Interviewer: What is the target?

Designer: A DUF768 domain-containing protein from Acetobacteraceae, possibly just one domain of it. The binder is an antibody Fv.

Interviewer: The target sequence is: MTGEDIDEWLDSWIEAHHQNWGEPSQAVAACLADAEKSGISPRDLNDAANGDLETYLQEEAEAIAEASDEAPEGF

The starting Fv is: VH: QVQLVQSGAEVKKPGSSVKVSCKASGGTSTFIFVHWVRQAPGQGLEWMGEILPLIDWTDYNQRFKGRVTITADESTSTAYMELSSLRSEDTAVYYCARSQERSRGSYSDIWGQGTLVTVSS VL: DIVMTQTPLSLSVTPGQPASISCRSSQSLLFRNGSNGLHWYLQKPGQSPQLLIYEDSNRASGVPDRFSGSGSGTDFTLKISRVEAEDVGVYYCMQSYSDPFTFGQGTKLEIK

Co-folded model of the target and the binder:
Amino acid sequence: MTGEDIDEWLDSWIEAHHQNWGEPSQAVAACLADAEKSGISPRDLNDAANGDLETYLQEEAEAIAEASDEAPEGF
Amino acid sequence: QVQLVQSGAEVKKPGSSVKVSCKASGGTSTFIFVHWVRQAPGQGLEWMGEILPLIDWTDYNQRFKGRVTITADESTSTAYMELSSLRSEDTAVYYCARSQERSRGSYSDIWGQGTLVTVSS
Amino acid sequence: DIVMTQTPLSLSVTPGQPASISCRSSQSLLFRNGSNGLHWYLQKPGQSPQLLIYEDSNRASGVPDRFSGSGSGTDFTLKISRVEAEDVGVYYCMQSYSDPFTFGQGTKLEIK
């Protein structure tokens, strides 16, 4: 799996889970466990997160929340 | 202050197994790798493998594949390394060491005191 | 496996004089974010290894500023600006870029 593949995997994982991942340490554990099932080692995942997976998850979730808009109903 | 305390020295016969423990005391970090490194008498350092106890993830140096098993018990803050089918060339001091994943690369800032394992007939 | 080659293997230094140890890797240790997976350890006589320098150039907690690391990619240097008696031991470089992690052969530093 290439570094670009891991970056894409991580972005997709964050999009899918950011609203429900609980405490930061639980989010880190869940992300690591899911990555391992996909063949991504903890070190490769952490490298994709600039060496600090916990902070990376928090910052990306905040960026997603800030970018969110409500869609109008019935269009 | 984090300390790693290892189990005591052992004398073993060829063909047997040894299990070395590494207990962490102090500290509060949970996202931590535990590494095992050995040093034969008068020789350099050799990385054997690691465990991330948070998710029970292990990785081994292929040179020890099939003979080394690394485990951890989060409830007692203790990691274990078991080496099977012992040979005389396995005589060495065995170290455990910890690294936190909050830094790039995997480097160990805290080391246990070492455990001498002697393999002789 | 990444081969780590240290030179010299032995150093004899007059107290107060500088010392320099080279470490070369068989492939680049440079991560995408610009950091290097290269670290330096000191093993004093009868002791466990202790971390001196992590990620090429960062001093570990409690390490005197007379120790410095430099280099990038495949060529790294540990310098001691003024050697003291407590610096005696074996210095190891270690790569954590790729499994299995590997150490250099060690450089024994003695006081002359």

Where is the site?

Designer: On a mostly helical surface. The target offers a hydrophobic patch at V28, A29 and L32, then P42 and the positively charged R43, plus acidic residues such as D7 and D47. Numbering runs sequentially along each chain, with no antibody scheme. Every structure and binding outcome here comes from computation rather than experiment.

Interviewer: What do light-chain N to D at position 33 and F to V at position 101 do to affinity?

Designer: They sharply reduce predicted affinity. Light-chain N33 only grazes the target's N50, while light-chain F101, in CDR-L3, lies against the target's R43. The variant cannot be placed reliably. Valine may cover the arginine less well than a flat ring, but the two swaps cannot be separated.

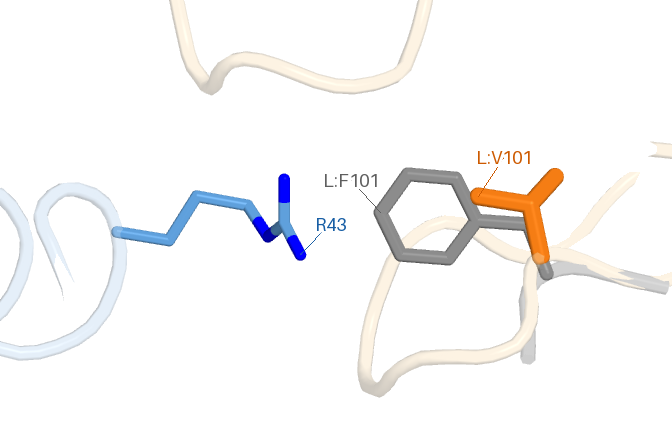
Light-chain F to V at position 101, overlaid on the earlier pose near target R43, with the old side chain gray, the new one orange and the target blue. These views use one predicted model apiece and draw its polar contacts as dashes; the description keeps to bonds found in a majority of the models.

Interviewer: Would heavy-chain W to S at position 57 and S to G at position 103 help or hurt?

Designer: Hurt badly, by prediction. Heavy-chain W57, in CDR-H2, rests on the target's E36 and P42, and heavy-chain S103 brushes its N46 and G51. No dependable structure emerges. Serine probably leaves that surface uncovered, and glycine may loosen CDR-H3.

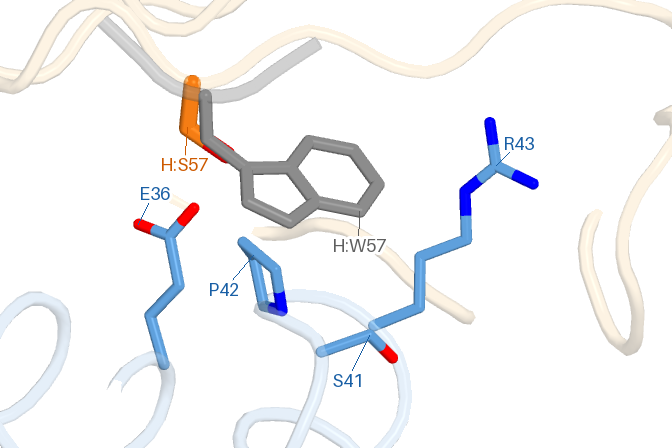
Heavy-chain W to S at position 57, with target E36, S41, P42 and R43.

Interviewer: Is the variant with heavy-chain L to F at position 54 and light-chain F to E at position 101 the better binder?

Designer: No, it is predicted far worse, and its placement is uncertain. Heavy-chain L54 meets the target's A29, where a ring might crowd the helix. Glutamate could in principle pair with the target's R43, but it gives up the aromatic face that sits there.

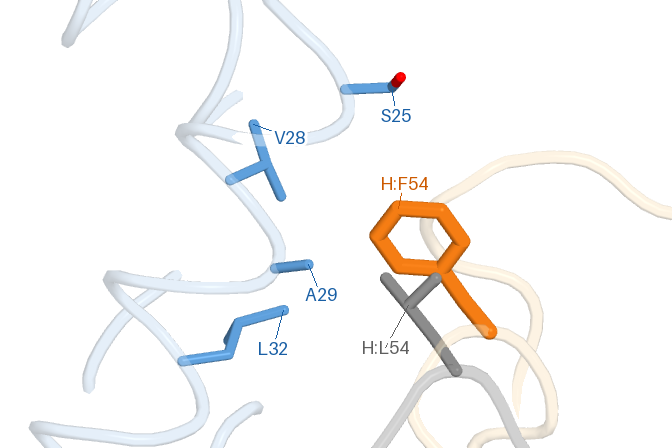
Heavy-chain L to F at position 54, with target S25, V28, A29 and L32.

Interviewer: Should heavy-chain W to F at position 57 with R to T at position 104 be kept or avoided?

Designer: Avoided, as predicted binding drops. Phenylalanine offers the target's E36 and P42 a smaller ring, and threonine lacks the reach of heavy-chain R104, which touches the target's G51. Without a trustworthy pose, either explanation is tentative.

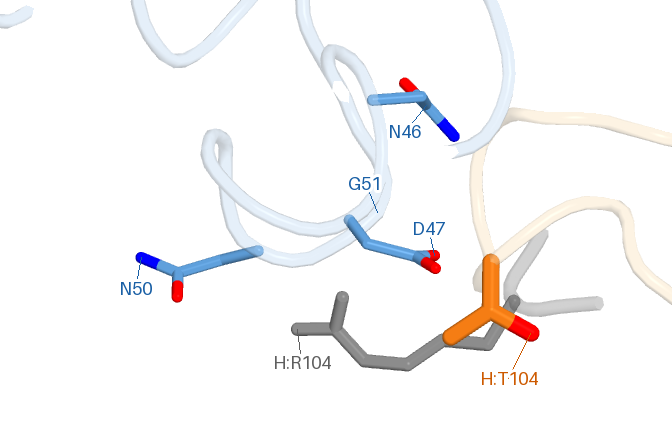
Heavy-chain R to T at position 104, with target N46, D47, N50 and G51.

Interviewer: What does light-chain R to Y at position 32 do?

Designer: It lowers the computed affinity. This CDR-L1 arginine lies against the target's G3 and forms salt bridges with its D7 and D47. Tyrosine merely skims D7, which suggests that this acidic corner wants a positive charge.

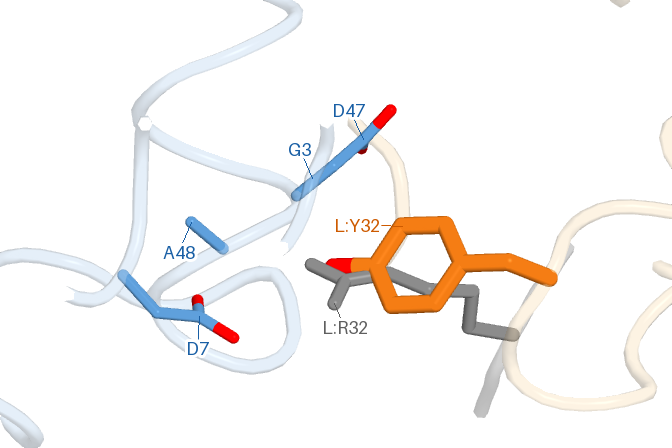
Light-chain R to Y at position 32, with target G3, D7, D47 and A48.

Interviewer: Would heavy-chain I to W at position 55 help or hurt?

Designer: It is expected to hurt greatly. The CDR-H2 isoleucine nestles against the target's A29 and L32. Tryptophan is plausibly too bulky for that spot, though there is no reliable pose to show it.

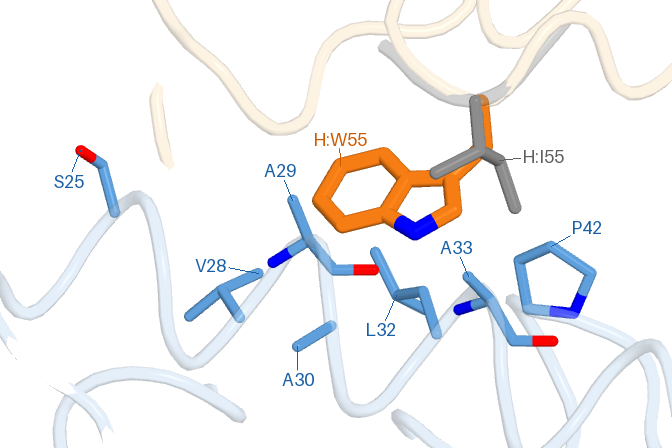
Heavy-chain I to W at position 55, overlaid on the earlier pose near target A29, L32, A33 and P42.

Interviewer: Does light-chain D to W at position 99 make a better binder?

Designer: No, it is predicted much worse. This CDR-L3 aspartate forms a salt bridge with the target's R43, as does heavy-chain E50. The variant's contacts are unresolved, so lost charge and added bulk are both possible causes.

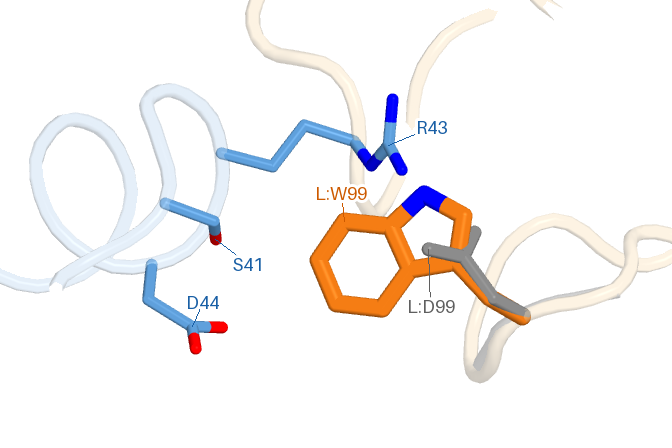
Light-chain D to W at position 99, overlaid on the earlier pose near target S41, R43 and D44.

Interviewer: Should heavy-chain F to W at position 31 with W to L at position 57 be adopted or avoided?

Designer: Avoided; modelled binding falls steeply, with no settled pose. Heavy-chain F31, in CDR-H1, covers the target's V28 and L32, where a larger ring may not fit. All three replacements of heavy-chain W57 fare poorly, hinting that its broad ring matters, although each comes with another swap.

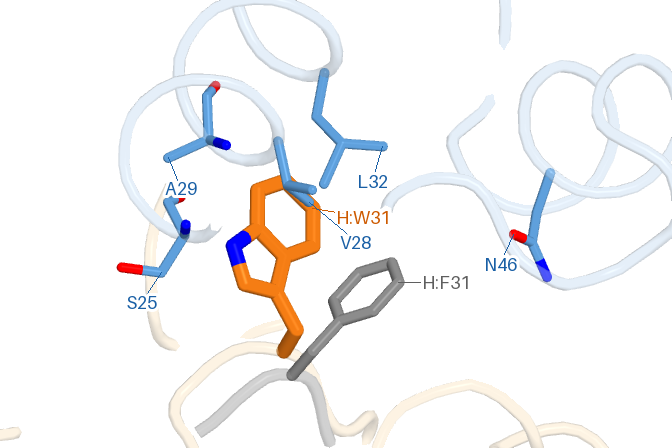
Heavy-chain F to W at position 31, overlaid on the earlier pose near target S25, V28, A29 and L32.

Interviewer: What do heavy-chain I to L at position 55 and E to D at position 101 do to affinity?

Designer: They cut predicted affinity severely, and the complex becomes uncertain. Heavy-chain E101 has no stable target contact, though shortening it could alter CDR-H3. Leucine keeps isoleucine's size but branches differently, perhaps spoiling the fit against the target's A29 and L32.

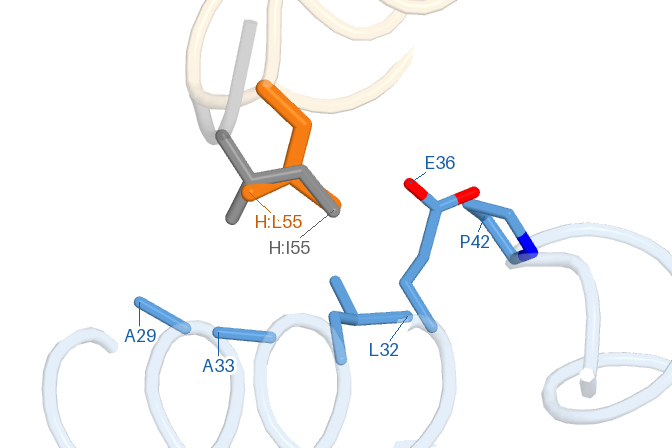
Heavy-chain I to L at position 55, with target A29, L32, A33, E36 and P42.

Interviewer: Would heavy-chain F to L at position 33 and E to N at position 101 help or hurt?

Designer: Hurt considerably in the prediction, so the start remains the best design so far. Heavy-chain F33 is another ring against the target's R43, and leucine may be a poor substitute. The variant has no credible placement, and an indirect effect of the asparagine remains possible.

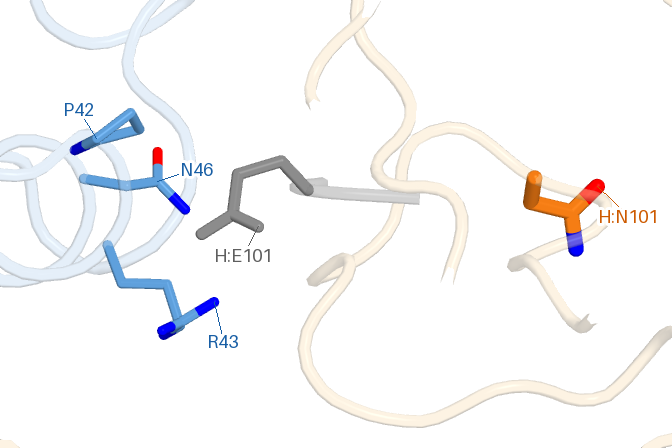
Heavy-chain E to N at position 101, overlaid on the earlier pose near target P42, R43 and N46.

Interviewer: Is the variant with heavy-chain F to Y at position 33 and R to L at position 102 the better binder?

Designer: Yes, it is predicted better, and both swaps carry forward. Tyrosine keeps a ring on the target's R43. Heavy-chain R102 hardly reaches the target's G51, whereas leucine settles against its L32 and N46, plausibly extending the hydrophobic contact. Neither swap can take sole credit.

Elsewhere, heavy-chain F31 trades the target's L32 for S25. Light-chain R32 leaves the target's G3 and rests against its D47 without that salt bridge.

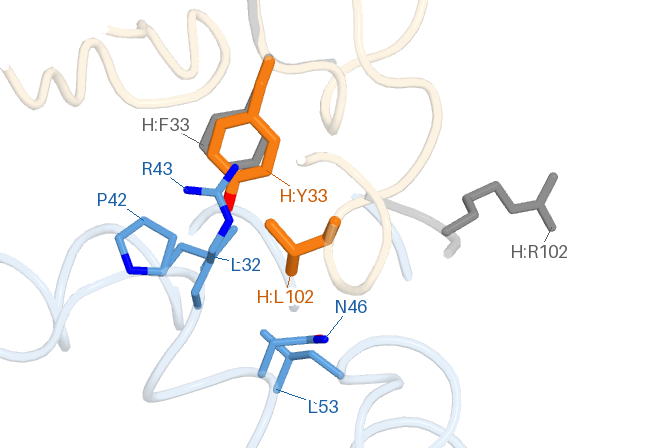
Heavy-chain R to L at position 102 and F to Y at position 33, with the old binder overlaid on the new pose near target L32, R43, N46 and L53.

Interviewer: Should heavy-chain I to V at position 55 with light-chain S to R at position 96 be kept or avoided?

Designer: Avoided; predicted binding falls far below the best design so far, and the pose is doubtful. Heavy-chain I55 now contacts the target's L32 and A33, and valine may leave a gap. Light-chain S96 sits at the edge of the target's R43, so arginine there could crowd or repel it.

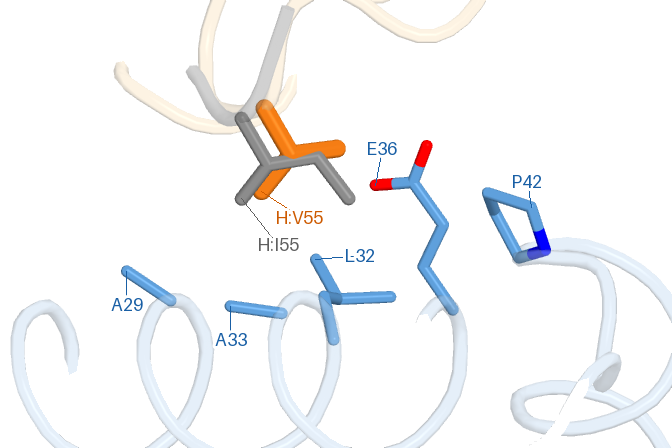
Heavy-chain I to V at position 55, with target A29, L32, A33, E36 and P42.

Interviewer: What does heavy-chain Y to H at position 33 do?

Designer: It greatly reduces expected affinity and leaves no convincing pose. Phenylalanine and tyrosine both lie against the target's R43, while the leucine and histidine variants fare badly. The likely preference is a six-membered aromatic ring, whose face suits arginine's flat, positive end.

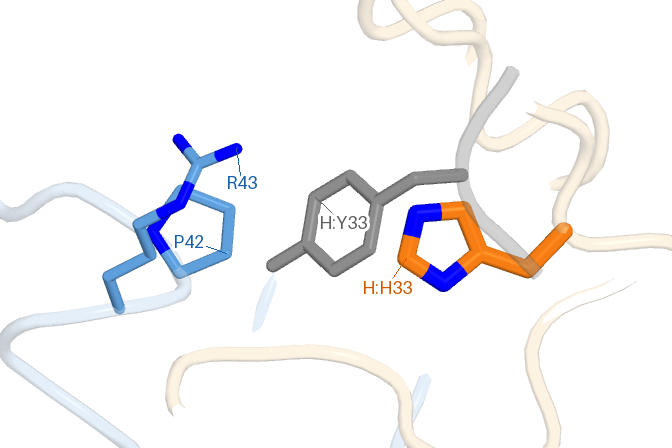
Heavy-chain Y to H at position 33, with target P42 and R43.

Interviewer: Would light-chain F to L at position 31 help or hurt?

Designer: Help, by prediction, so it joins the best design so far. The phenylalanine only brushes the target's D47, and leucine makes no lasting contact, so direct contacts don't explain the gain. It may be indirect: heavy-chain R104 gains a salt bridge with the target's D47, although heavy-chain F31 loses the target's S25.

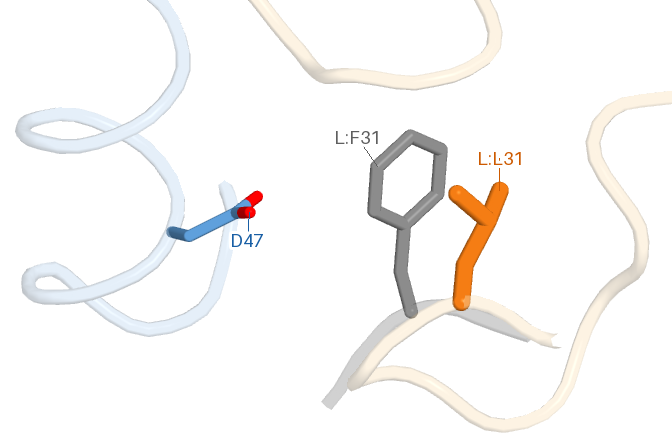
Light-chain F to L at position 31, with target D47.

Interviewer: Do heavy-chain R to P at position 104 and light-chain R to S at position 32 give a better binder?

Designer: No, it is predicted far worse. Going into this round, heavy-chain R104 lies along the target's R43 and pairs with its D44 and D47; proline only grazes its N46 and G51. Light-chain R32 pairs with the target's D7, touches its D47 and hydrogen-bonds to that residue's backbone; serine offers just a hydrogen bond to D47. Removing positive charge from this acidic surface is probably costly.

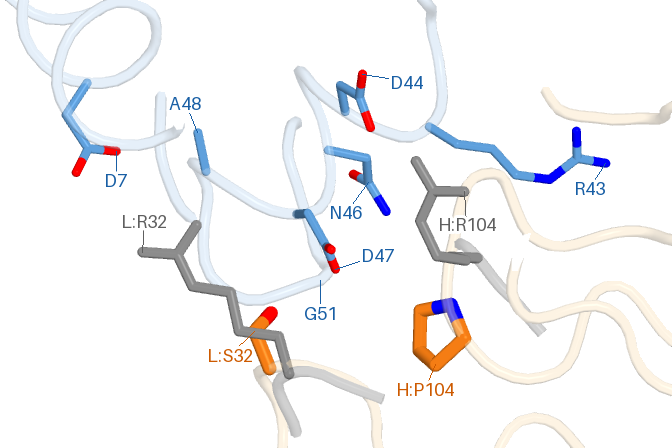
Heavy-chain R to P at position 104 and light-chain R to S at position 32, with target D7, R43, D44 and D47.

Interviewer: Should heavy-chain L to I at position 52 with R to E at position 104 be adopted or avoided?

Designer: Avoided; computed binding drops sharply. Isoleucine preserves the contact with the target's P42, but glutamate holds no steady contact, perhaps repelled by the target's D44 and D47. Heavy-chain I55 and L102 also lose the target's A33 and N46 respectively. A new hydrogen bond from the heavy-chain G105 backbone to the target's R43 apparently cannot compensate.

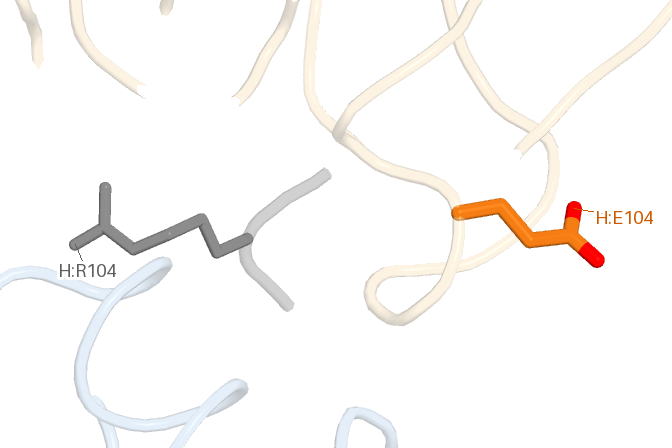
Heavy-chain R to E at position 104, with the old binder overlaid on the new pose and no target residue near enough to draw.

Interviewer: What do heavy-chain E to L at position 101 and S to T at position 103 do to affinity?

Designer: They raise predicted affinity, and both stay. Previously, the glutamate has no steady contact and the serine only skims the target. Now both positions hydrogen-bond through their backbones to the target's N46, and heavy-chain T103 also bonds backbone to backbone with its G51. That suggests the pair helps by reshaping CDR-H3.

Heavy-chain Y33 gains a hydrogen bond to the target's R43 backbone, heavy-chain S106 meets that same arginine, and heavy-chain F31 regains the target's S25. In exchange, heavy-chain L102 leaves the target's N46, and heavy-chain R104 loses its salt bridges.

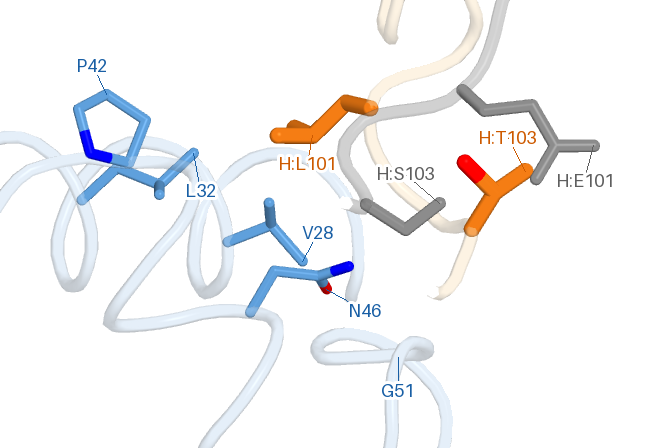
Heavy-chain S to T at position 103 and E to L at position 101, with target V28, L32, P42, N46 and G51.

Interviewer: Which design is best overall?

Designer: That one, predicted to bind far better than the start, with a confidently modelled interface. It carries heavy-chain Y33, L101, L102 and T103, plus light-chain L31.

Its sequence is: VH: QVQLVQSGAEVKKPGSSVKVSCKASGGTSTFIYVHWVRQAPGQGLEWMGEILPLIDWTDYNQRFKGRVTITADESTSTAYMELSSLRSEDTAVYYCARSQLLTRGSYSDIWGQGTLVTVSS VL: DIVMTQTPLSLSVTPGQPASISCRSSQSLLLRNGSNGLHWYLQKPGQSPQLLIYEDSNRASGVPDRFSGSGSGTDFTLKISRVEAEDVGVYYCMQSYSDPFTFGQGTKLEIK

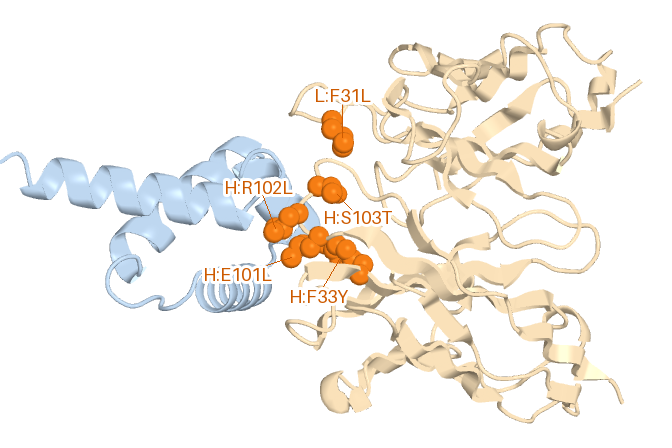
The whole final complex, with the target pale blue, the binder pale orange and side chains that differ from the start as orange spheres.

Interviewer: So what does this target want from a binder?

Designer: The predictions favor surrounding the target's R43 with aromatic rings, heavy-chain Y33 and light-chain F101, alongside acidic heavy-chain E50 and polar S106. They favor close hydrophobic packing next door: heavy-chain F31, L54 and I55 along the target's helix from S25 to A33, and heavy-chain L52 and W57 over its P42. They also favor a positive light-chain R32 facing the target's D7, and a CDR-H3 whose backbone reaches the target's N46 and G51, with heavy-chain L102 against the target's D52 and L53.

Single swaps argue against tryptophan at heavy-chain 55 or light-chain 99, histidine at heavy-chain 33, and tyrosine at light-chain 32. Paired swaps argue, less cleanly, against shrinking heavy-chain W57, reshaping heavy-chain I55, removing the light-chain F101 ring or replacing heavy-chain R104, even though that arginine's salt bridges are absent from the final model.